# Nanobody mutations against curli assembly protein CsgC

This site on CsgC from Sphingomonadales posed a problem of mixed chemistry. Its strands set greasy leucines among arginines and glutamates, with more acidic residues in the neighboring loops, so a binder had to cover nonpolar surface while accommodating charges of both signs.

Target sequence: MILPSCLAALLLPFASSTVPAMSDLPDALTLEVRQQGDTLEIQLIGDSPRTQQVSYLLEVTGQSSSRHRGKTTLAAHARTVLSTVRTTPGKSWCVRLLAEEEGREPYEILEGSCDAEG

Starting nanobody (VHH): QVQLVESGGGLVQAGGSLRLSCAASGRTSGILRTGWFRQAPGKERDIVAAITSNGRYIYYADSVKGRFTISRDNAKNTVYLQMNSLKPEDTAVYYCNAHVFDSSTFSWETSWGQGTQVTVSS

In silico complex, binder last:
Amino acid sequence: MILPSCLAALLLPFASSTVPAMSDLPDALTLEVRQQGDTLEIQLIGDSPRTQQVSYLLEVTGQSSSRHRGKTTLAAHARTVLSTVRTTPGKSWCVRLLAEEEGREPYEILEGSCDAEG
Amino acid sequence: QVQLVESGGGLVQAGGSLRLSCAASGRTSGILRTGWFRQAPGKERDIVAAITSNGRYIYYADSVKGRFTISRDNAKNTVYLQMNSLKPEDTAVYYCNAHVFDSSTFSWETSWGQGTQVTVSS
């Protein structure tokens, strides 16, 4: 009973659980957005479990608009602040991140009132 | 290029339901986000709902929250708008759009469908 109880569970079901699919990994690029009074602060965070090149377009819309582009290499397991943007939010604001990681489809992260853009 | 075709519009009594479809064709692998919009006569086009292709962001306008549901089927390259508890003020031409990734500029382009009429009678 020793071998049957250990072998099948260890070999067959565990193979799929030891290497997660790329779609299951957390995004290596994320946003931290803080609003205090008339200041909106956006930090673009890189945090990757692997060394990889990433590309991004960060668009911040509020009382004024700005775009911030970058292509950089993230070191594995090293949280990095890639961009810090401070602006006036106005009546409404939107933060849009377009990101691409190696081996994954490009993705968007949206914060705020991004519905007006269509 | 991405082409979008809406379908499922029609005439329905108040309180009824319709399901709209936005079928995408062409270079659909780059679609980042699909949205539903509507335009009533004499009014500007307003957002109704939006969903990202990864499903992590979903938006509803306040006027439709709890009545409308946006959903996606990536295998069919189709986004749906389930419209329940319809009201006469929901009468409009409904459009879908898509934000499509452009790797050459590292940005996005917007494509629009032609629209489908929804008419809700009292």

Numbering ran sequentially along each chain, without an antibody scheme. All structures and changes in binding came from computation, not experiment. Each variant was made from the best design so far and compared with it.

## Proline in place of Arg56

With proline in place of Arg56 in CDR2, predicted affinity was about unchanged. The arginine had formed a salt bridge with the target's Asp27 while lying near its like-charged Arg104. Proline made no lasting contact, though the binder's Tyr57 gained a hydrogen bond to the target's Cys114 backbone. The mutation was not kept.

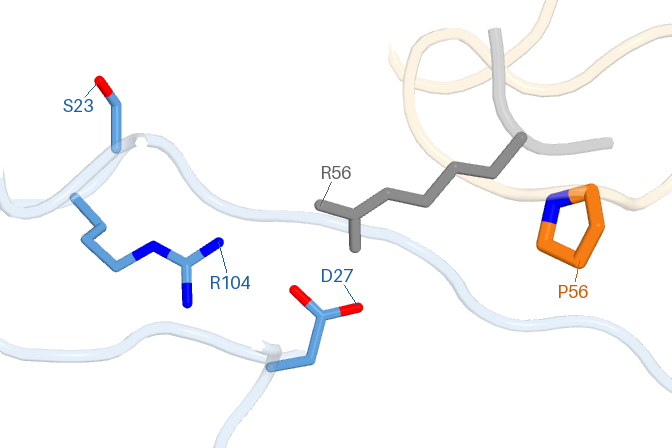
Proline in place of Arg56 near the target's Asp27 and Arg104, with the old side chain gray, the new one orange and target residues blue. Throughout, dashed lines are the polar contacts of just the one model drawn; the text follows the consensus of the predictions, so the two can differ.

## Glutamine in place of Leu32, glycine in place of Asn97

Glutamine in place of Leu32 (CDR1), together with glycine in place of Asn97 (CDR3), came out far behind in the prediction. Leucine had nestled against the target's Leu98, Pro106, Tyr107 and Glu108, whereas the asparagine had made no persistent contact. The variant could not be placed reliably on the target. Lost nonpolar packing or a loosened CDR3 base might have been responsible, and both mutations were dropped.

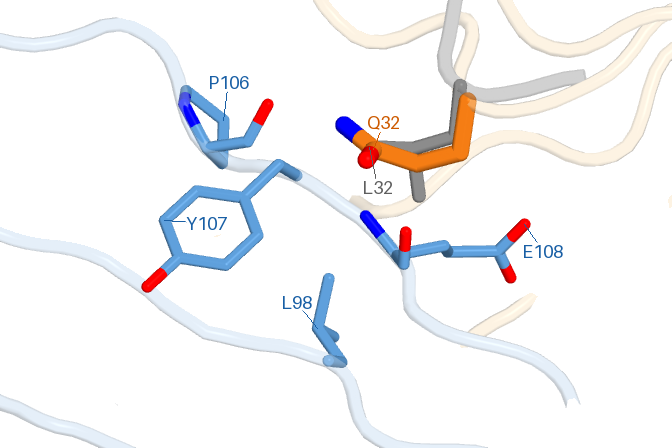
Glutamine in place of Leu32, overlaid on the earlier pose beside the target's Leu98, Pro106, Tyr107 and Glu108.

## Asparagine in place of Phe106

Asparagine in place of Phe106 in CDR3 gave a much poorer predicted binder. The ring had covered the target's Ser55, Tyr56, Leu57, Leu98, Ala99 and Glu100. Asparagine preserved only the backbone hydrogen bond to the target's Arg69, suggesting that a small polar group could not fill this patch. Phenylalanine stayed.

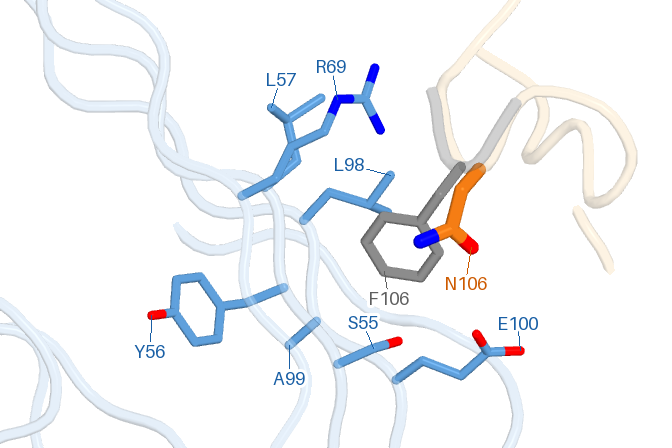
Asparagine in place of Phe106, with the target's Leu57, Arg69 and Leu98.

## Aspartate in place of Ser107

Predicted affinity increased with aspartate in place of Ser107 in CDR3. Serine had only grazed the target's Leu57, Arg67 and Leu98, but aspartate formed salt bridges with its Arg67 and Arg69. This charge pairing apparently outweighed the loss of hydrogen bonds from the binder's His99 and Phe106 backbone to the target's Arg96 and Arg69, respectively. The variant became the best design so far.

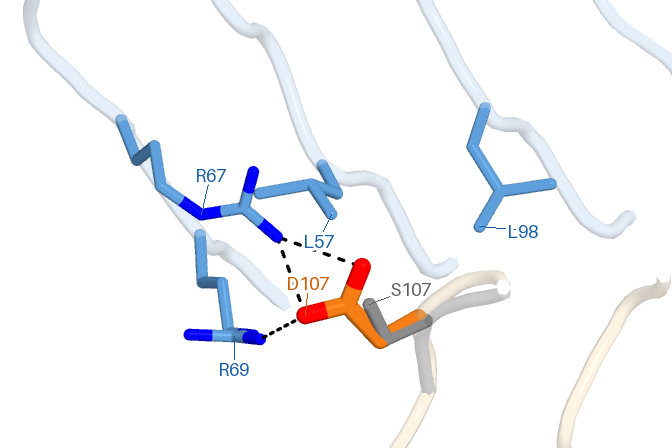
Aspartate in place of Ser107 beside the target's Arg67 and Arg69.

## Phenylalanine in place of Arg33

Phenylalanine in place of Arg33 in CDR1 was predicted to diminish binding sharply. The ring still lay against the target's Leu110, but the salt bridge to its Glu108 disappeared, as did packing by the binder's Leu32 on the target's Leu98. Arginine's pairing evidently mattered more than any repulsion from the target's nearby Arg96, and it was retained.

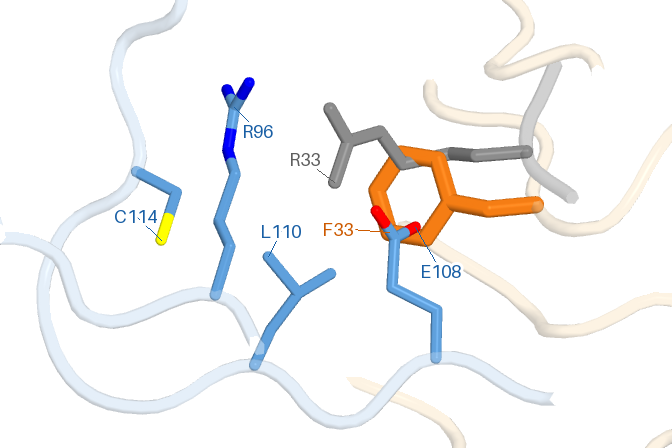
Phenylalanine in place of Arg33, with the target's Arg96, Glu108 and Leu110.

## Valine in place of Phe106

Valine in place of Phe106 was inferior by the score and was discarded. It touched the target's Ser55, Tyr56, Arg69 and Lys71 and regained the backbone hydrogen bond to Arg69, but no longer reached Leu57, Leu98, Ala99 or Glu100. Being nonpolar seemed insufficient without the ring's breadth.

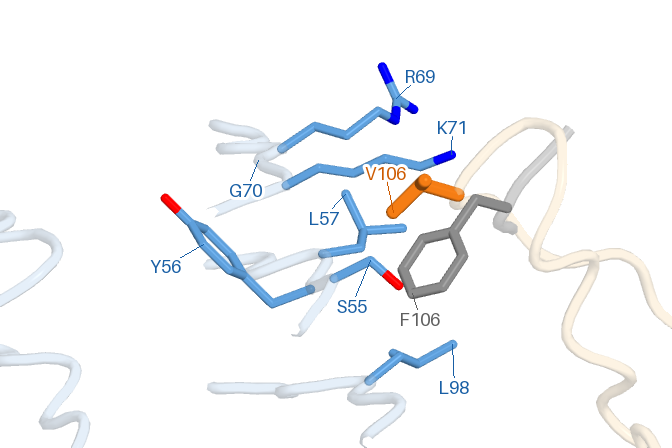
Valine in place of Phe106 among the target's Ser55, Tyr56, Leu57, Arg69 and Leu98.

## Methionine in place of Tyr57, asparagine in place of Asp107

Predicted affinity decreased with methionine in place of Tyr57 (CDR2) and asparagine in place of Asp107. Methionine kept tyrosine's contact with the target's Leu110 and added Ile109, while asparagine reduced the salt bridges with the target's arginines to a hydrogen bond with Arg67. The binder's Ile47 and Tyr59 also left the target's Asp115. Losing the charge was a plausible cause, but the mutations were not separated here, and neither was kept.

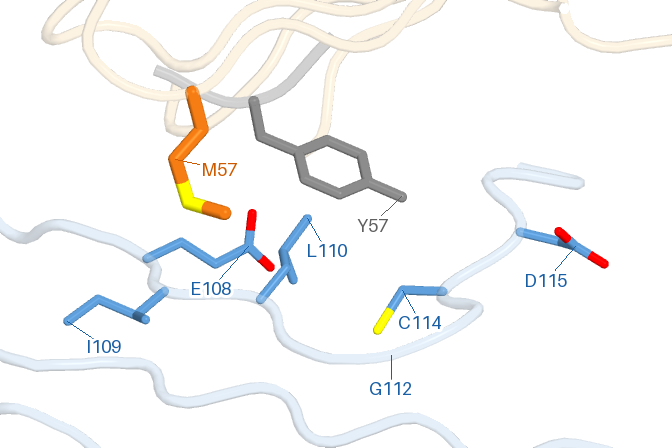
Methionine in place of Tyr57 near the target's Ile109 and Leu110.

## Glutamate in place of Trp108

The variant with glutamate in place of Trp108 in CDR3 fell far behind in the prediction and was set aside. Tryptophan had rested against the target's Leu57, Glu59, Arg96 and Leu98. Glutamate paired with Arg96 and still touched Leu98, but it brought negative charge close to Glu59. The pose shifted, and binder contacts with the target's Leu110 and Asp115 were lost. The new salt bridge probably could not repay the repulsion and the missing ring.

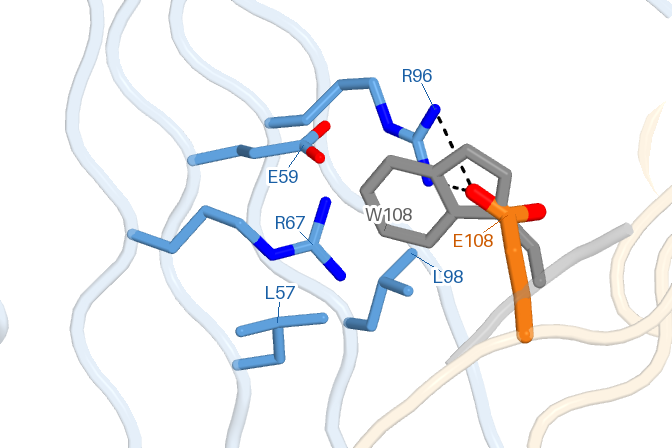
Glutamate in place of Trp108, with the target's Glu59, Arg96 and Leu98.

## Tyrosine in place of Trp108

Tyrosine in place of Trp108 made a better predicted binder and was carried forward. Of tryptophan's partners on the target, the smaller ring touched only Arg96. Meanwhile, the binder's Asp107 switched from the target's Arg69 to Arg96 while keeping Arg67, the binder's Phe106 recovered its backbone hydrogen bond to Arg69, and its Arg33 no longer sat close to Arg96. A compact, uncharged aromatic may have let these neighbors settle more favorably.

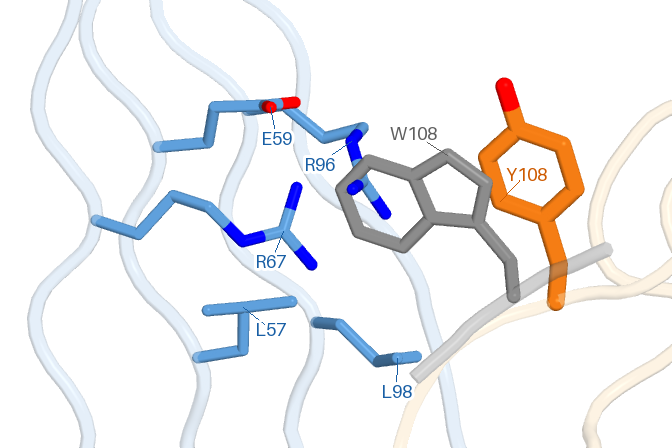
Tyrosine in place of Trp108, with the target's Leu57, Glu59, Arg96 and Leu98.

## Serine in place of Asp107

Putting serine back in place of Asp107 decreased predicted affinity. Aspartate had lain against the target's Leu57 and bridged its Arg67 and Arg96, whereas serine merely brushed those arginines and Leu98. This again pointed to the value of a negative charge, and aspartate remained.

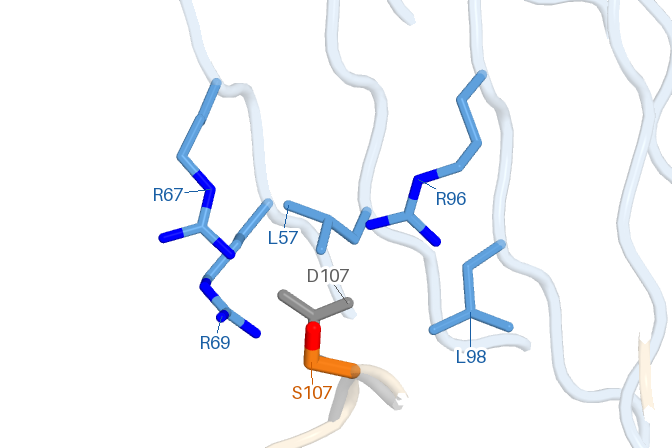
Serine in place of Asp107 near the target's Leu57, Arg67 and Arg96.

## Alanine in place of Ser29

Alanine in place of Ser29 in CDR1 came out about level in the prediction. Serine's contact with the target's Glu105 faded to a light touch, and the binder's Leu32 lost contact with the target's Glu108. Neither loss seemed costly, but the mutation was not adopted.

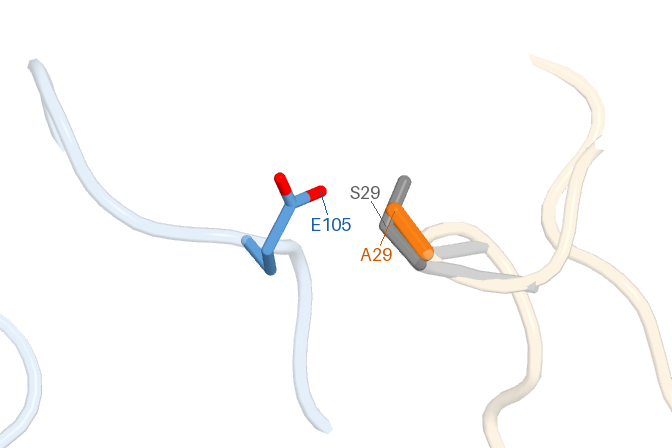
Alanine in place of Ser29 beside the target's Glu105.

## Tyrosine in place of Arg56

Tyrosine in place of Arg56 was predicted to leave binding much as it was. The salt bridge to the target's Asp27 vanished and the ring found no stable partner, suggesting that the bridge contributed little. The best design so far stood.

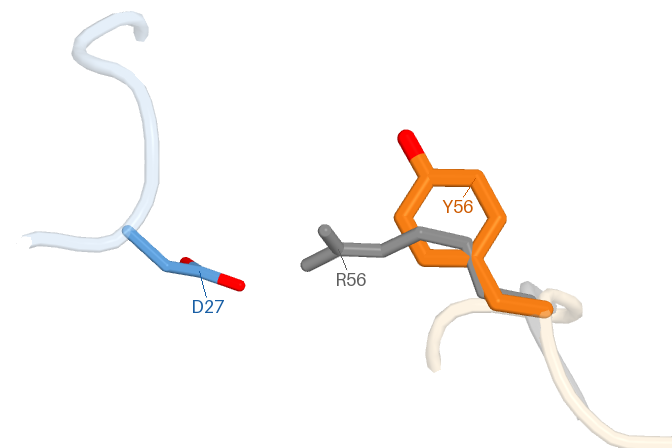
Tyrosine in place of Arg56 near the target's Asp27.

## Isoleucine in place of Gly30, serine in place of Thr52

Isoleucine in place of Gly30 (CDR1) and serine in place of Thr52 (CDR2) were together predicted to boost binding. Where glycine had made no regular contact, isoleucine met the nonpolar ring of the target's Pro106, taking over from the binder's Leu32. The binder's Ser29 also gained a hydrogen bond to the target's Glu105. Threonine had skimmed the target's Glu108 and Leu110, and serine skimmed only Leu110. Both mutations were kept, although this variant alone could not divide the credit.

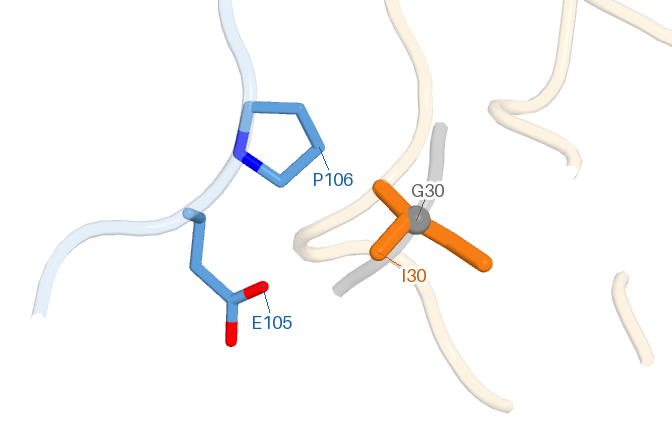
Isoleucine in place of Gly30, with the target's Glu105 and Pro106.

## Glycine in place of Ile30

Glycine in place of Ile30, with the binder's Ser52 retained, came out behind in the prediction. Packing against the target's Pro106 was lost, along with the hydrogen bond from the binder's Ser29 to the target's Glu105. This reversal isolated a contribution from isoleucine, which presumably covered the proline and steadied the loop, and it stayed.

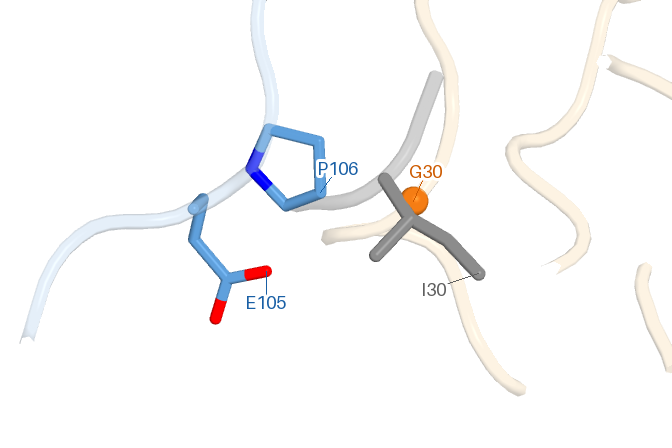
Glycine in place of Ile30 beside the target's Glu105 and Pro106.

## Lysine in place of Ala50, phenylalanine in place of Tyr59

Lysine in place of Ala50 and phenylalanine in place of Tyr59, both in CDR2, gave a comparable predicted binder. Lysine turned alanine's glancing contact with the target's Asp115 into packing and a salt bridge, while phenylalanine kept tyrosine's contacts with the target's Asp115 and Ala116. The contacts did not explain why the added bridge brought no gain. Neither mutation was carried forward.

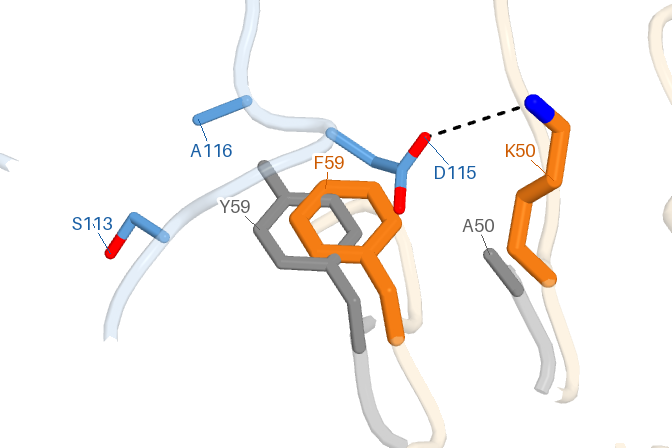
Lysine in place of Ala50 and phenylalanine in place of Tyr59, near the target's Asp115 and Ala116.

## Glycine in place of Asp107

With glycine in place of Asp107, the design was inferior by the score. Only a faint contact with the target's Leu98 replaced the packing against its Leu57 and the salt bridges to its Arg67 and Arg96. Like serine, glycine offered these arginines no countercharge, the likely reason for the decline. Aspartate was kept.

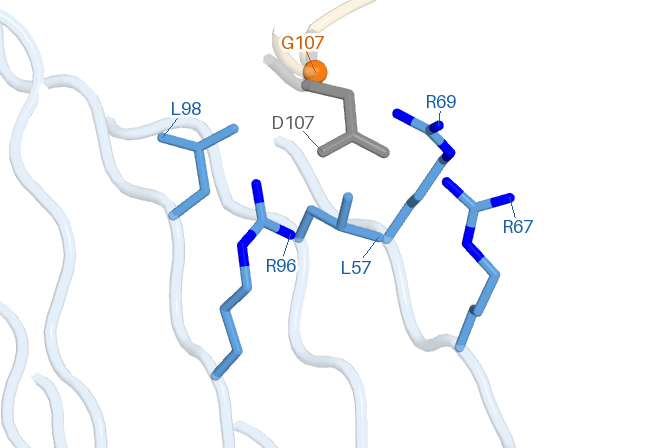
Glycine in place of Asp107, with the target's Leu57, Arg67, Arg96 and Leu98.

## Histidine in place of Arg56

Predicted affinity hardly moved with histidine in place of Arg56, and the mutation was not taken up. Like proline and tyrosine, histidine gave up the salt bridge to the target's Asp27 without forming a lasting contact, so this position appeared tolerant.

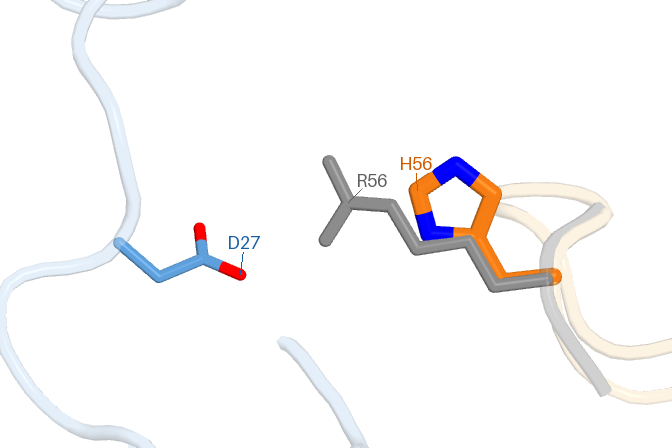
Histidine in place of Arg56 near the target's Asp27.

## The final design and what the target favored

The best design overall carried isoleucine in place of Gly30, serine in place of Thr52, aspartate in place of Ser107 and tyrosine in place of Trp108. It was a far better predicted binder than the start, with a confidently modelled interface.

Final nanobody: QVQLVESGGGLVQAGGSLRLSCAASGRTSIILRTGWFRQAPGKERDIVAAISSNGRYIYYADSVKGRFTISRDNAKNTVYLQMNSLKPEDTAVYYCNAHVFDSSTFDYETSWGQGTQVTVSS

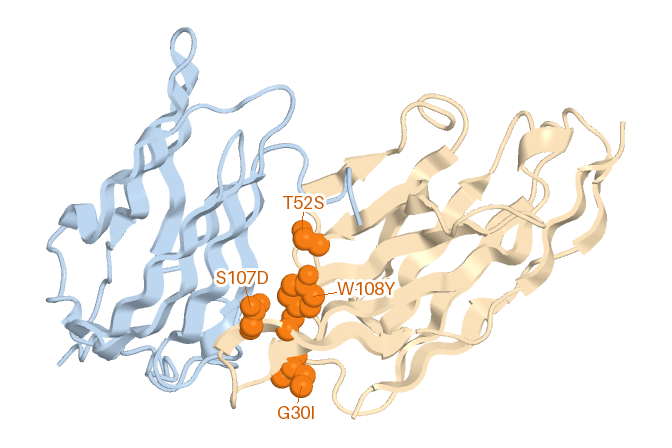
The final complex, with the target pale blue, the binder pale orange and side chains that differ from the start as orange spheres.

The predictions favored a CDR3 with a broad nonpolar ring at binder position 106, across the target's Leu57 and Leu98, and a negative charge at binder position 107, facing the target's Arg67 and Arg96. At binder position 108, tyrosine against the target's Arg96 was preferred to tryptophan. In CDR1, they favored isoleucine at position 30 against the target's Pro106, and arginine at position 33 paired with the target's Glu108 and, in the final model, Asp115. The binder's Leu32, Tyr57 and Phe101 supplied further packing, though none was tested alone.

The changes to avoid, according to the predictions, were shrinking the binder's Phe106, removing the charge of its Arg33 or Asp107, stripping the side chain from its Ile30, and placing an acid at its position 108, near the target's Glu59. Salt bridges were not equally useful: losing the one from binder position 56, or adding one from position 50 alongside phenylalanine at 59, made little predicted difference.